Student: What surface does this nanobody cover on its target, a cupin domain-containing protein from Mycobacteriaceae? Here are the sequences, each numbered sequentially rather than by an antibody scheme.

Target: MLLAGPASATPGTGVQVETLSKNTVNGVDYIVTQITVAPGGGTGWHYHPGEVFGFIKEGTMTHYGPNCLVDDVFATGVPVKEGVGPGFVHNGRNEGSTPLVMEVVYINPVGTPLSVEVPEPENCTIP

Starting nanobody: EVQLVESGGGLVQAGGSLRLSCVASGIIFVIFLPAWYRQPPGNERDWVATIFGDDKFYADSVKGRFTVSRDNAKNTLYLQMNSLEPEDTATYYCWDVFFDIWGQGTLVTVSS

Predicted starting complex, target first:
């Protein structure tokens, strides 16, 4: 069993992240990634200090909010916009039987982290 | 400031076609990442189509009948709607995922 990967921030379980592009304009990073989540895996609990949006390329993402409840389910093709800041803790999971593939754009001031991992919410059994 | 303006809606008989446009203004170097949604009378907004780079996605109810496209030079999103059915009656909105903004909508009415 391999633990989470190197310092390149592969949060959660069964997650692979590939950086597709990175461009910096006026002190702001525009980073496009492809995130693949194996069946039964998930991104883990985190929030984003910057803007994050994307869409589901394959599969379905079950989205859990900070109260540990499903607050949305995103099918293939559907756009996703995440909230910004520590009040928007969330966990994106693949509860299906095929890979979940997302393409995600990060818009971050240079030098800020793309995500901040946090502990699971109180009384929450979702990993 | 960024604004989205939809146009091209109207009254059309079943089997007909319409082409909707969504023009984004106020964008200089910002990624215009739009999608089409629709809101049938008395119902919630439903996703219709997304275009991202070369990838196009459609709700099952419109596959094969609708085609999404864009003209990057004009910051314009298009929705070509063919073989229209009365169930396609709705106000059609574009949404830019980056700015999280909606246009005012354009009404499409499909009569039987």

Tutor: It covers mostly strands, where the target's F53, F55, V78 and P79 offer hydrophobic surface alongside G77 and the charged K57, K81 and E103. All structures and outcomes here come from computation, not from measurement.

Student: The binder's F99, in CDR3, only grazes the target's K81. Tell me if F99R compromises predicted binding.

Tutor: It doesn't; it strengthens it, so this becomes the working design. R99 has no consistent contact with the target, which leaves the gain unexplained.

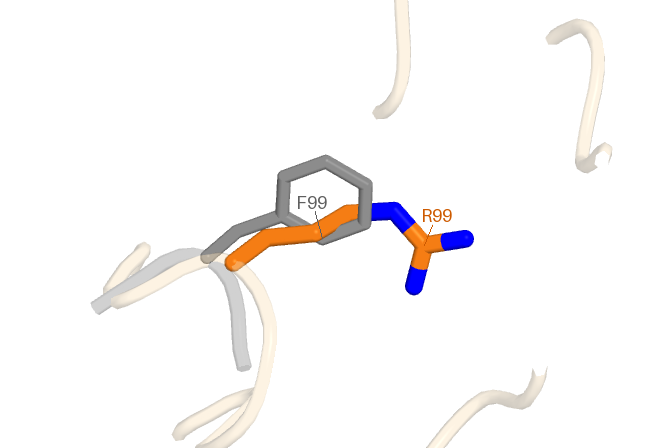
F99R, with no target residue near enough to draw; close-ups show old side chains in gray, new ones in orange and target residues in blue. Dashes in these pictures mark polar contacts in a single prediction; some don't hold up in repeat predictions, and the text doesn't count them.

Student: Next door, D100 also brushes the target's K81. Is predicted binding preserved in the D100L variant?

Tutor: No, it's reduced. L100 packs against K81, but the binder's W95 loses the target's P79. That loss, or removing a negative charge near lysine, may outweigh the new packing.

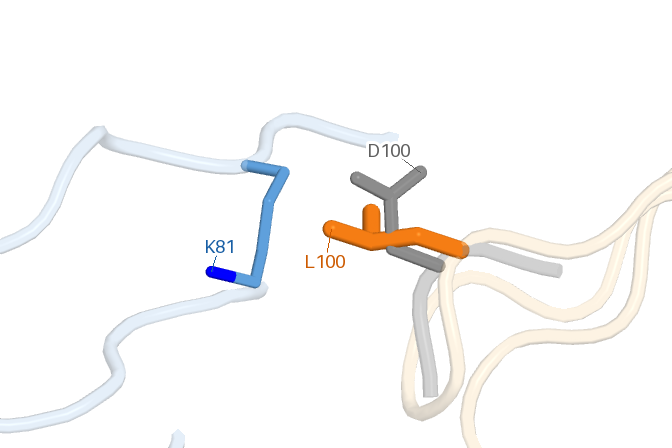
D100L beside the target's K81.

Student: V30 in CDR1 rests on the target's Y30, and F57 in CDR2 on the target's F55, K57, T76 and G77. Is predicted binding gained or reduced with V30I plus F57R?

Tutor: Reduced. I30 hardly reaches Y30. R57 keeps the other contacts but loses T76, and hydrogen-bonds to the backbone of the target's K57, while the binder's D55 gains packing on the target's F55. Arginine may sit poorly beside lysine, though this design can't separate the mutations.

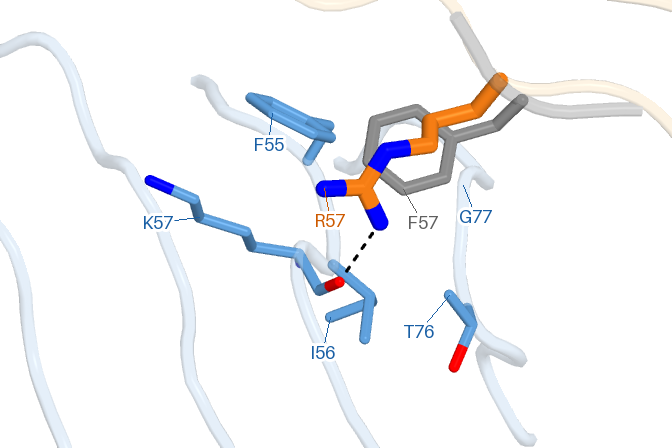
F57R with the target's F55, I56, K57, T76 and G77.

Student: T50 in CDR2 hydrogen-bonds to the backbone of the target's G77. Which better describes the T50L variant: a stronger predicted binder than the working design, or a weaker one?

Tutor: A much weaker one, with no reliable placement on the target. Leucine is bulkier and has no hydroxyl, so it probably forfeits the bond and crowds the site.

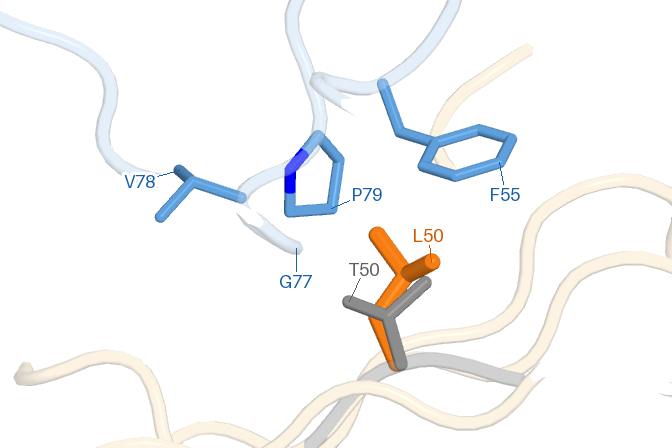
T50L laid onto the earlier pose, with the target's F55, G77, V78 and P79.

Student: Tyrosine has a hydroxyl. Tell me if T50Y, replacing that same partner of G77, compromises predicted binding.

Tutor: Yes, severely. The binder adopts another pose, in which Y50 hydrogen-bonds to the target's Y30 and packs against it and I107. A hydroxyl at the end of a large ring presumably can't take the place of threonine's.

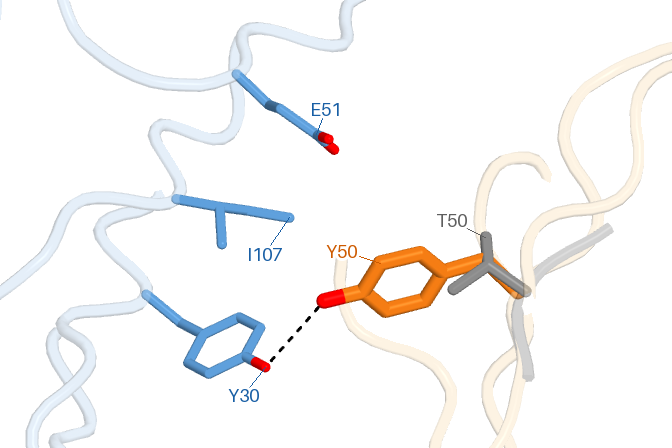
T50Y with the target's Y30, E51 and I107, the old binder laid onto the new pose.

Student: Back to the binder's F57, lying across the target's F55, K57, T76 and G77. Is predicted binding preserved with F57D?

Tutor: No, it's greatly reduced, and no dependable pose emerges. Aspartate could in principle pair with the target's lysine, but it likely can't replace the ring's broad packing.

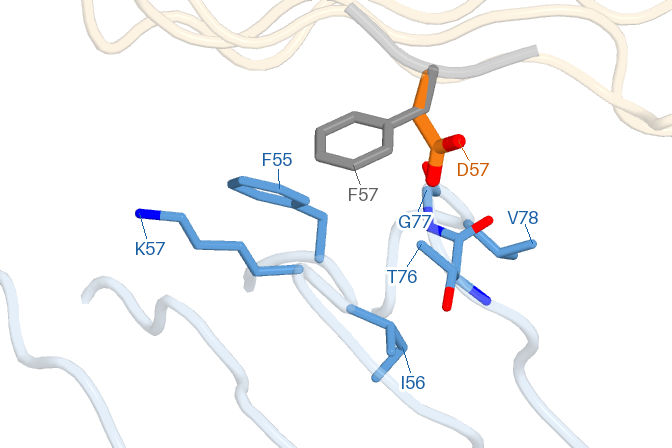
F57D laid onto the earlier pose, with the target's F55, I56, K57, T76, G77 and V78.

Student: V97 in CDR3 packs against the target's F53 and P79. Is predicted binding gained or reduced with V97S?

Tutor: Sharply reduced. S97 only skims the target's F53 and K81. Serine seems too small and polar to fill the hydrophobic space between F53 and P79.

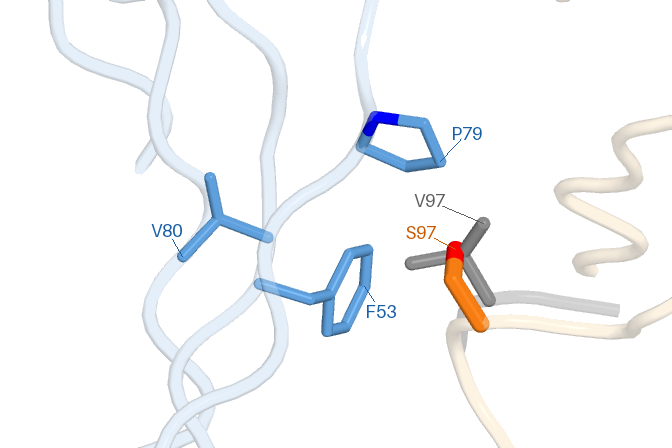
V97S with the target's F53, P79 and V80.

Student: F57N puts a neutral amide in place of the ring covering the target's F55, K57, T76 and G77. Is it a stronger predicted binder than the working design, or a weaker one?

Tutor: A far weaker one, again without a trustworthy pose. Since asparagine fares like aspartate, losing the ring probably matters more than adding charge.

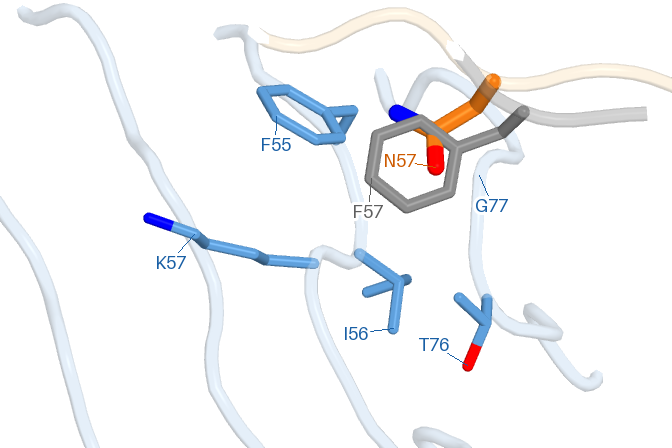
F57N with the target's F55, I56, K57, T76 and G77.

Student: Tell me if V30I alone, enlarging the valine against the target's Y30, compromises predicted binding.

Tutor: No, binding is expected to stay about the same, and the working design keeps valine. I30 makes no lasting contact, so this one appears dispensable. That points to F57R as the likelier cause of the earlier pair's decline.

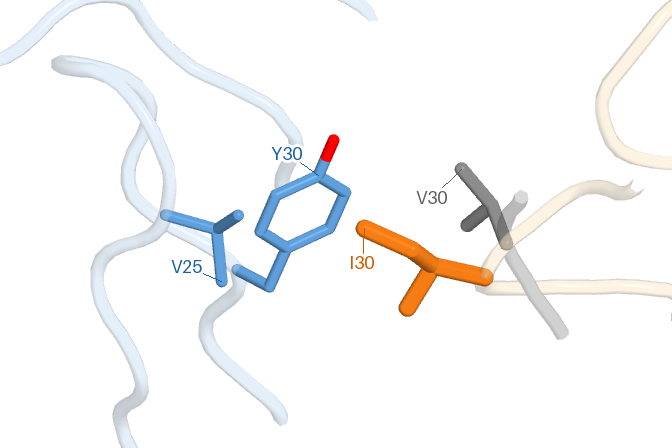
V30I with the target's V25 and Y30.

Student: Now T50Y with F57Y, changing both the threonine bonded to the target's G77 and the ring on its F55, K57, T76 and G77. Is predicted binding preserved?

Tutor: No, it's reduced, though less than with T50Y alone. The binder sits differently, with Y50 on the target's F53 and I107, and Y57 on F53. That says little about how Y57 would suit the original pose.

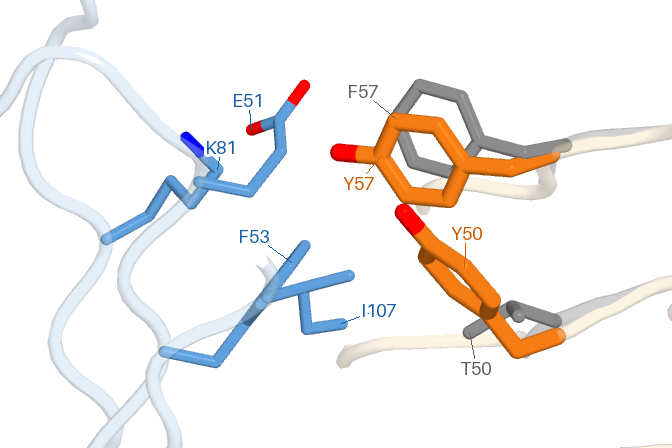
T50Y and F57Y with the target's E51, F53, K81 and I107, the old binder laid onto the new pose.

Student: In the working design, W95 of CDR3 lies against the target's P79 and K81. Is predicted binding gained or reduced with W95G?

Tutor: Heavily reduced, with no convincing pose. Glycine removes the whole indole, a good surface for proline and the lysine chain to rest on, and may also loosen CDR3.

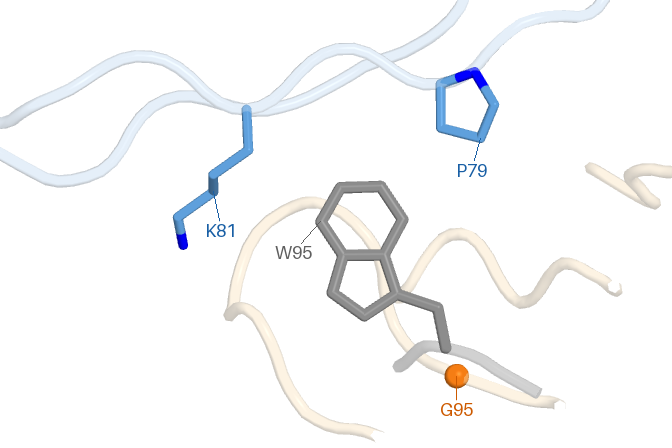
W95G laid onto the earlier pose, with the target's P79 and K81.

Student: F52 in CDR2 packs against the target's F55. Which better describes F52I: a stronger predicted binder than the working design, or a weaker one?

Tutor: A weaker one. I52 still touches F55, but a branched aliphatic side chain may match that ring less well than another flat ring does.

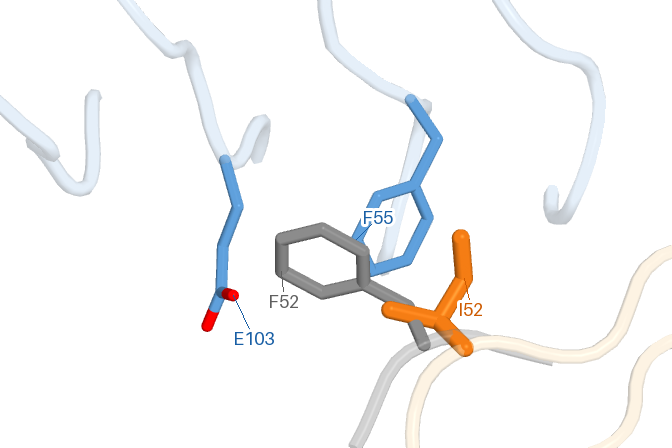
F52I with the target's F55 and E103.

Student: Tell me if F57S with V97I compromises predicted binding. The ring covers the target's F55, K57, T76 and G77, and the valine meets its F53 and P79.

Tutor: Yes, badly, and the pose becomes uncertain. Serine fits the pattern of small polar residues faring poorly at binder position 57, but V97I can't be judged separately.

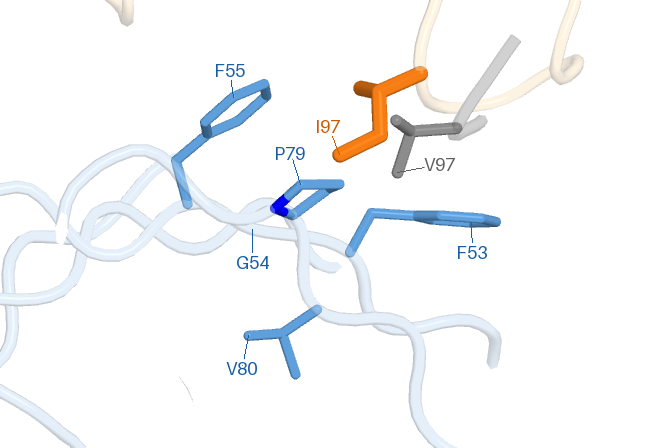
V97I with the target's F53, G54, F55, P79 and V80.

Student: Is predicted binding preserved when F52L replaces the ring facing the target's F55?

Tutor: No, it's greatly reduced. L52 touches the target's F55 and E103. Both aliphatic replacements lose ground, suggesting a preference for an aromatic, though the contacts don't establish why leucine does worse than isoleucine.

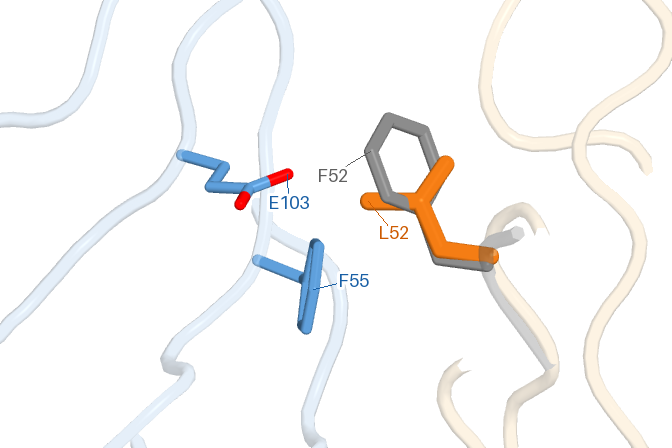
F52L with the target's F55 and E103.

Student: F52L with F57S replaces two rings on the target's F55, the latter also touching its K57, T76 and G77. Is predicted binding gained or reduced?

Tutor: Steeply reduced, with no credible pose. F52L is already costly alone, so the share due to serine is unknown.

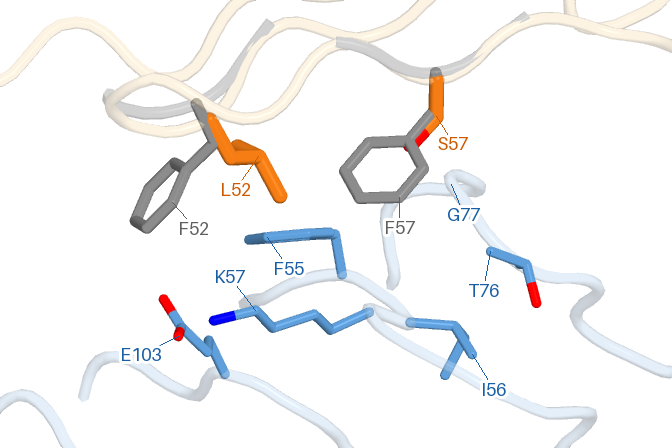
F52L and F57S laid onto the earlier pose, with the target's F55, I56, K57, T76, G77 and E103.

Student: The binder's D55, in CDR2, forms a salt bridge with the target's K57. F98 in CDR3 packs on the target's F53 and I107, and its backbone hydrogen-bonds to K81. Is D55L with F98P a stronger predicted binder than the working design, or a weaker one?

Tutor: A stronger one, and both mutations carry forward. L55 trades the salt bridge for packing on the target's F55. P98 loses I107 but keeps F53 and the backbone bond. Leucine may help by removing an acid that lay near the target's E103 in the starting design, and proline by stiffening the loop, but neither can be credited alone.

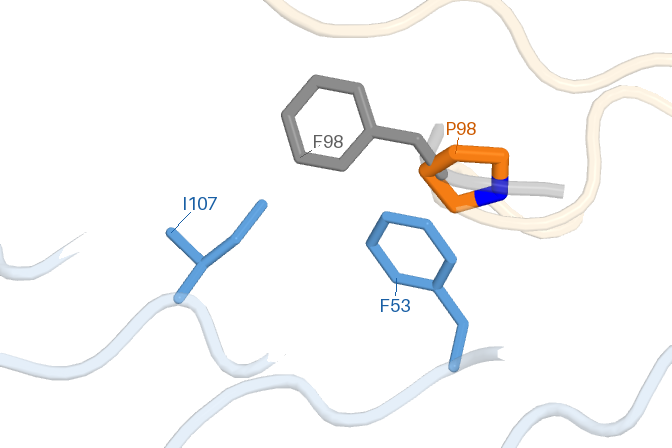
F98P with the target's F53 and I107.

Student: Tell me if T50K with P98N compromises predicted binding. T50 bonds to the target's G77 backbone, while P98 touches its F53 and bonds to K81.

Tutor: Yes, drastically, and the binder finds no reliable pose. A long, charged lysine plausibly disrupts position 50 as other large residues do, but the asparagine could contribute too.

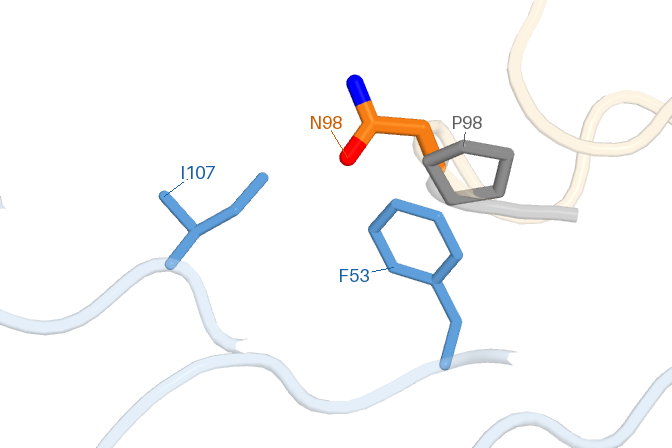
P98N laid onto the earlier pose, with the target's F53 and I107.

Student: L33 in CDR1 packs against the target's F53. Is predicted binding preserved in the L33F variant?

Tutor: Preserved and improved, making this the working design. F33 keeps F53 and also reaches the target's G54, F55 and P79. The larger ring appears to fill hydrophobic space that leucine leaves open.

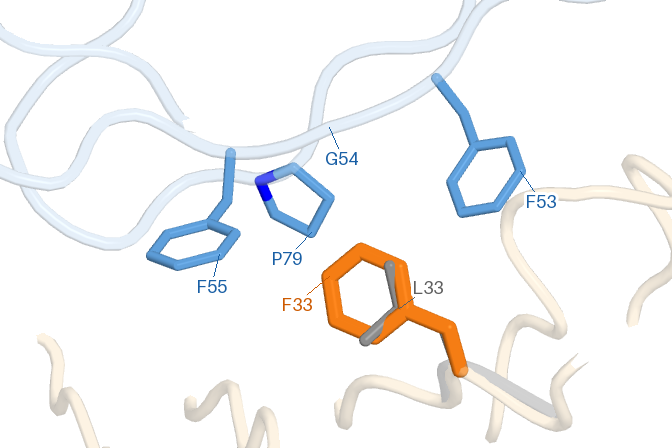
L33F with the target's F53, G54, F55 and P79.

Student: T50P puts a compact ring in place of the threonine bonded to the target's G77. Is predicted binding gained or reduced?

Tutor: Greatly reduced. The pose shifts, with P50 against the target's F55. The binder's V30 picks up the target's N23, and its I31 picks up V25 and Y30, but F33 loses G54, F55 and P79. Proline lacks the hydroxyl and may distort the backbone, so small size alone seems insufficient.

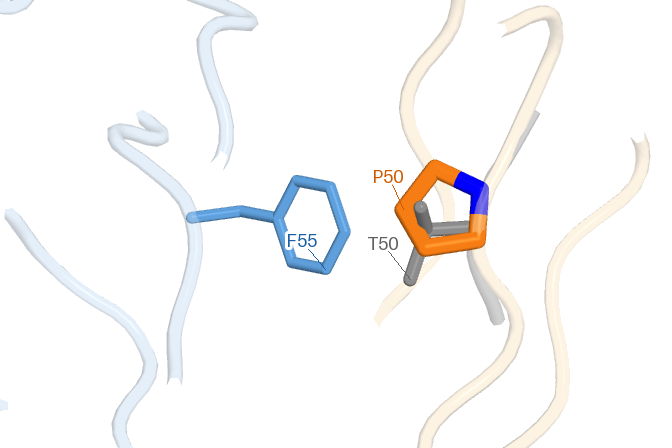
T50P with the target's F55, the old binder laid onto the new pose.

Student: Which design comes out best overall?

Tutor: The one carrying L33F, D55L, F98P and F99R. Its modelled interface is confident, and its predicted binding is far better than the starting design's.

Final nanobody: EVQLVESGGGLVQAGGSLRLSCVASGIIFVIFFPAWYRQPPGNERDWVATIFGDLKFYADSVKGRFTVSRDNAKNTLYLQMNSLEPEDTATYYCWDVPRDIWGQGTLVTVSS

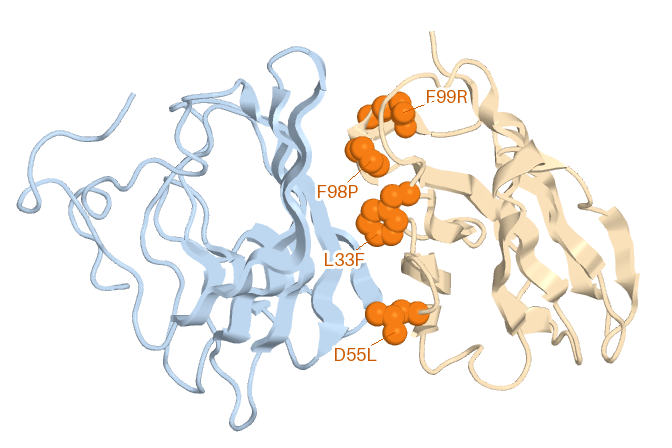
The final complex, with the target in pale blue, the binder in pale orange and side chains that differ from the start as orange spheres.

Student: So what does this target want from a binder?

Tutor: The predictions favor close hydrophobic coverage of the target's F53, F55 and P79. On the binder, that means phenylalanine at 33 spanning those residues, phenylalanines at 52 and 57 against F55, tryptophan at 95 over P79 and K81, and valine at 97 between F53 and P79. Threonine at 50 supplies a short-reach hydrogen bond to the target's G77 backbone, and framework W47 packs on G77 and V78, though it is never varied here.

The binder's L55 and P98 are favored as a pair, with the backbone bond from 98 to the target's K81 retained. R99 is favored for unclear reasons, and position 30 accepts valine or isoleucine.

The predictions argue against bulky residues or proline at binder position 50, aliphatic replacements at 52, small polar or charged residues at 57, glycine at 95, serine at 97 and leucine at 100. New contacts are no benefit in themselves, since the designs that gain them by moving off the original pose all fare worse.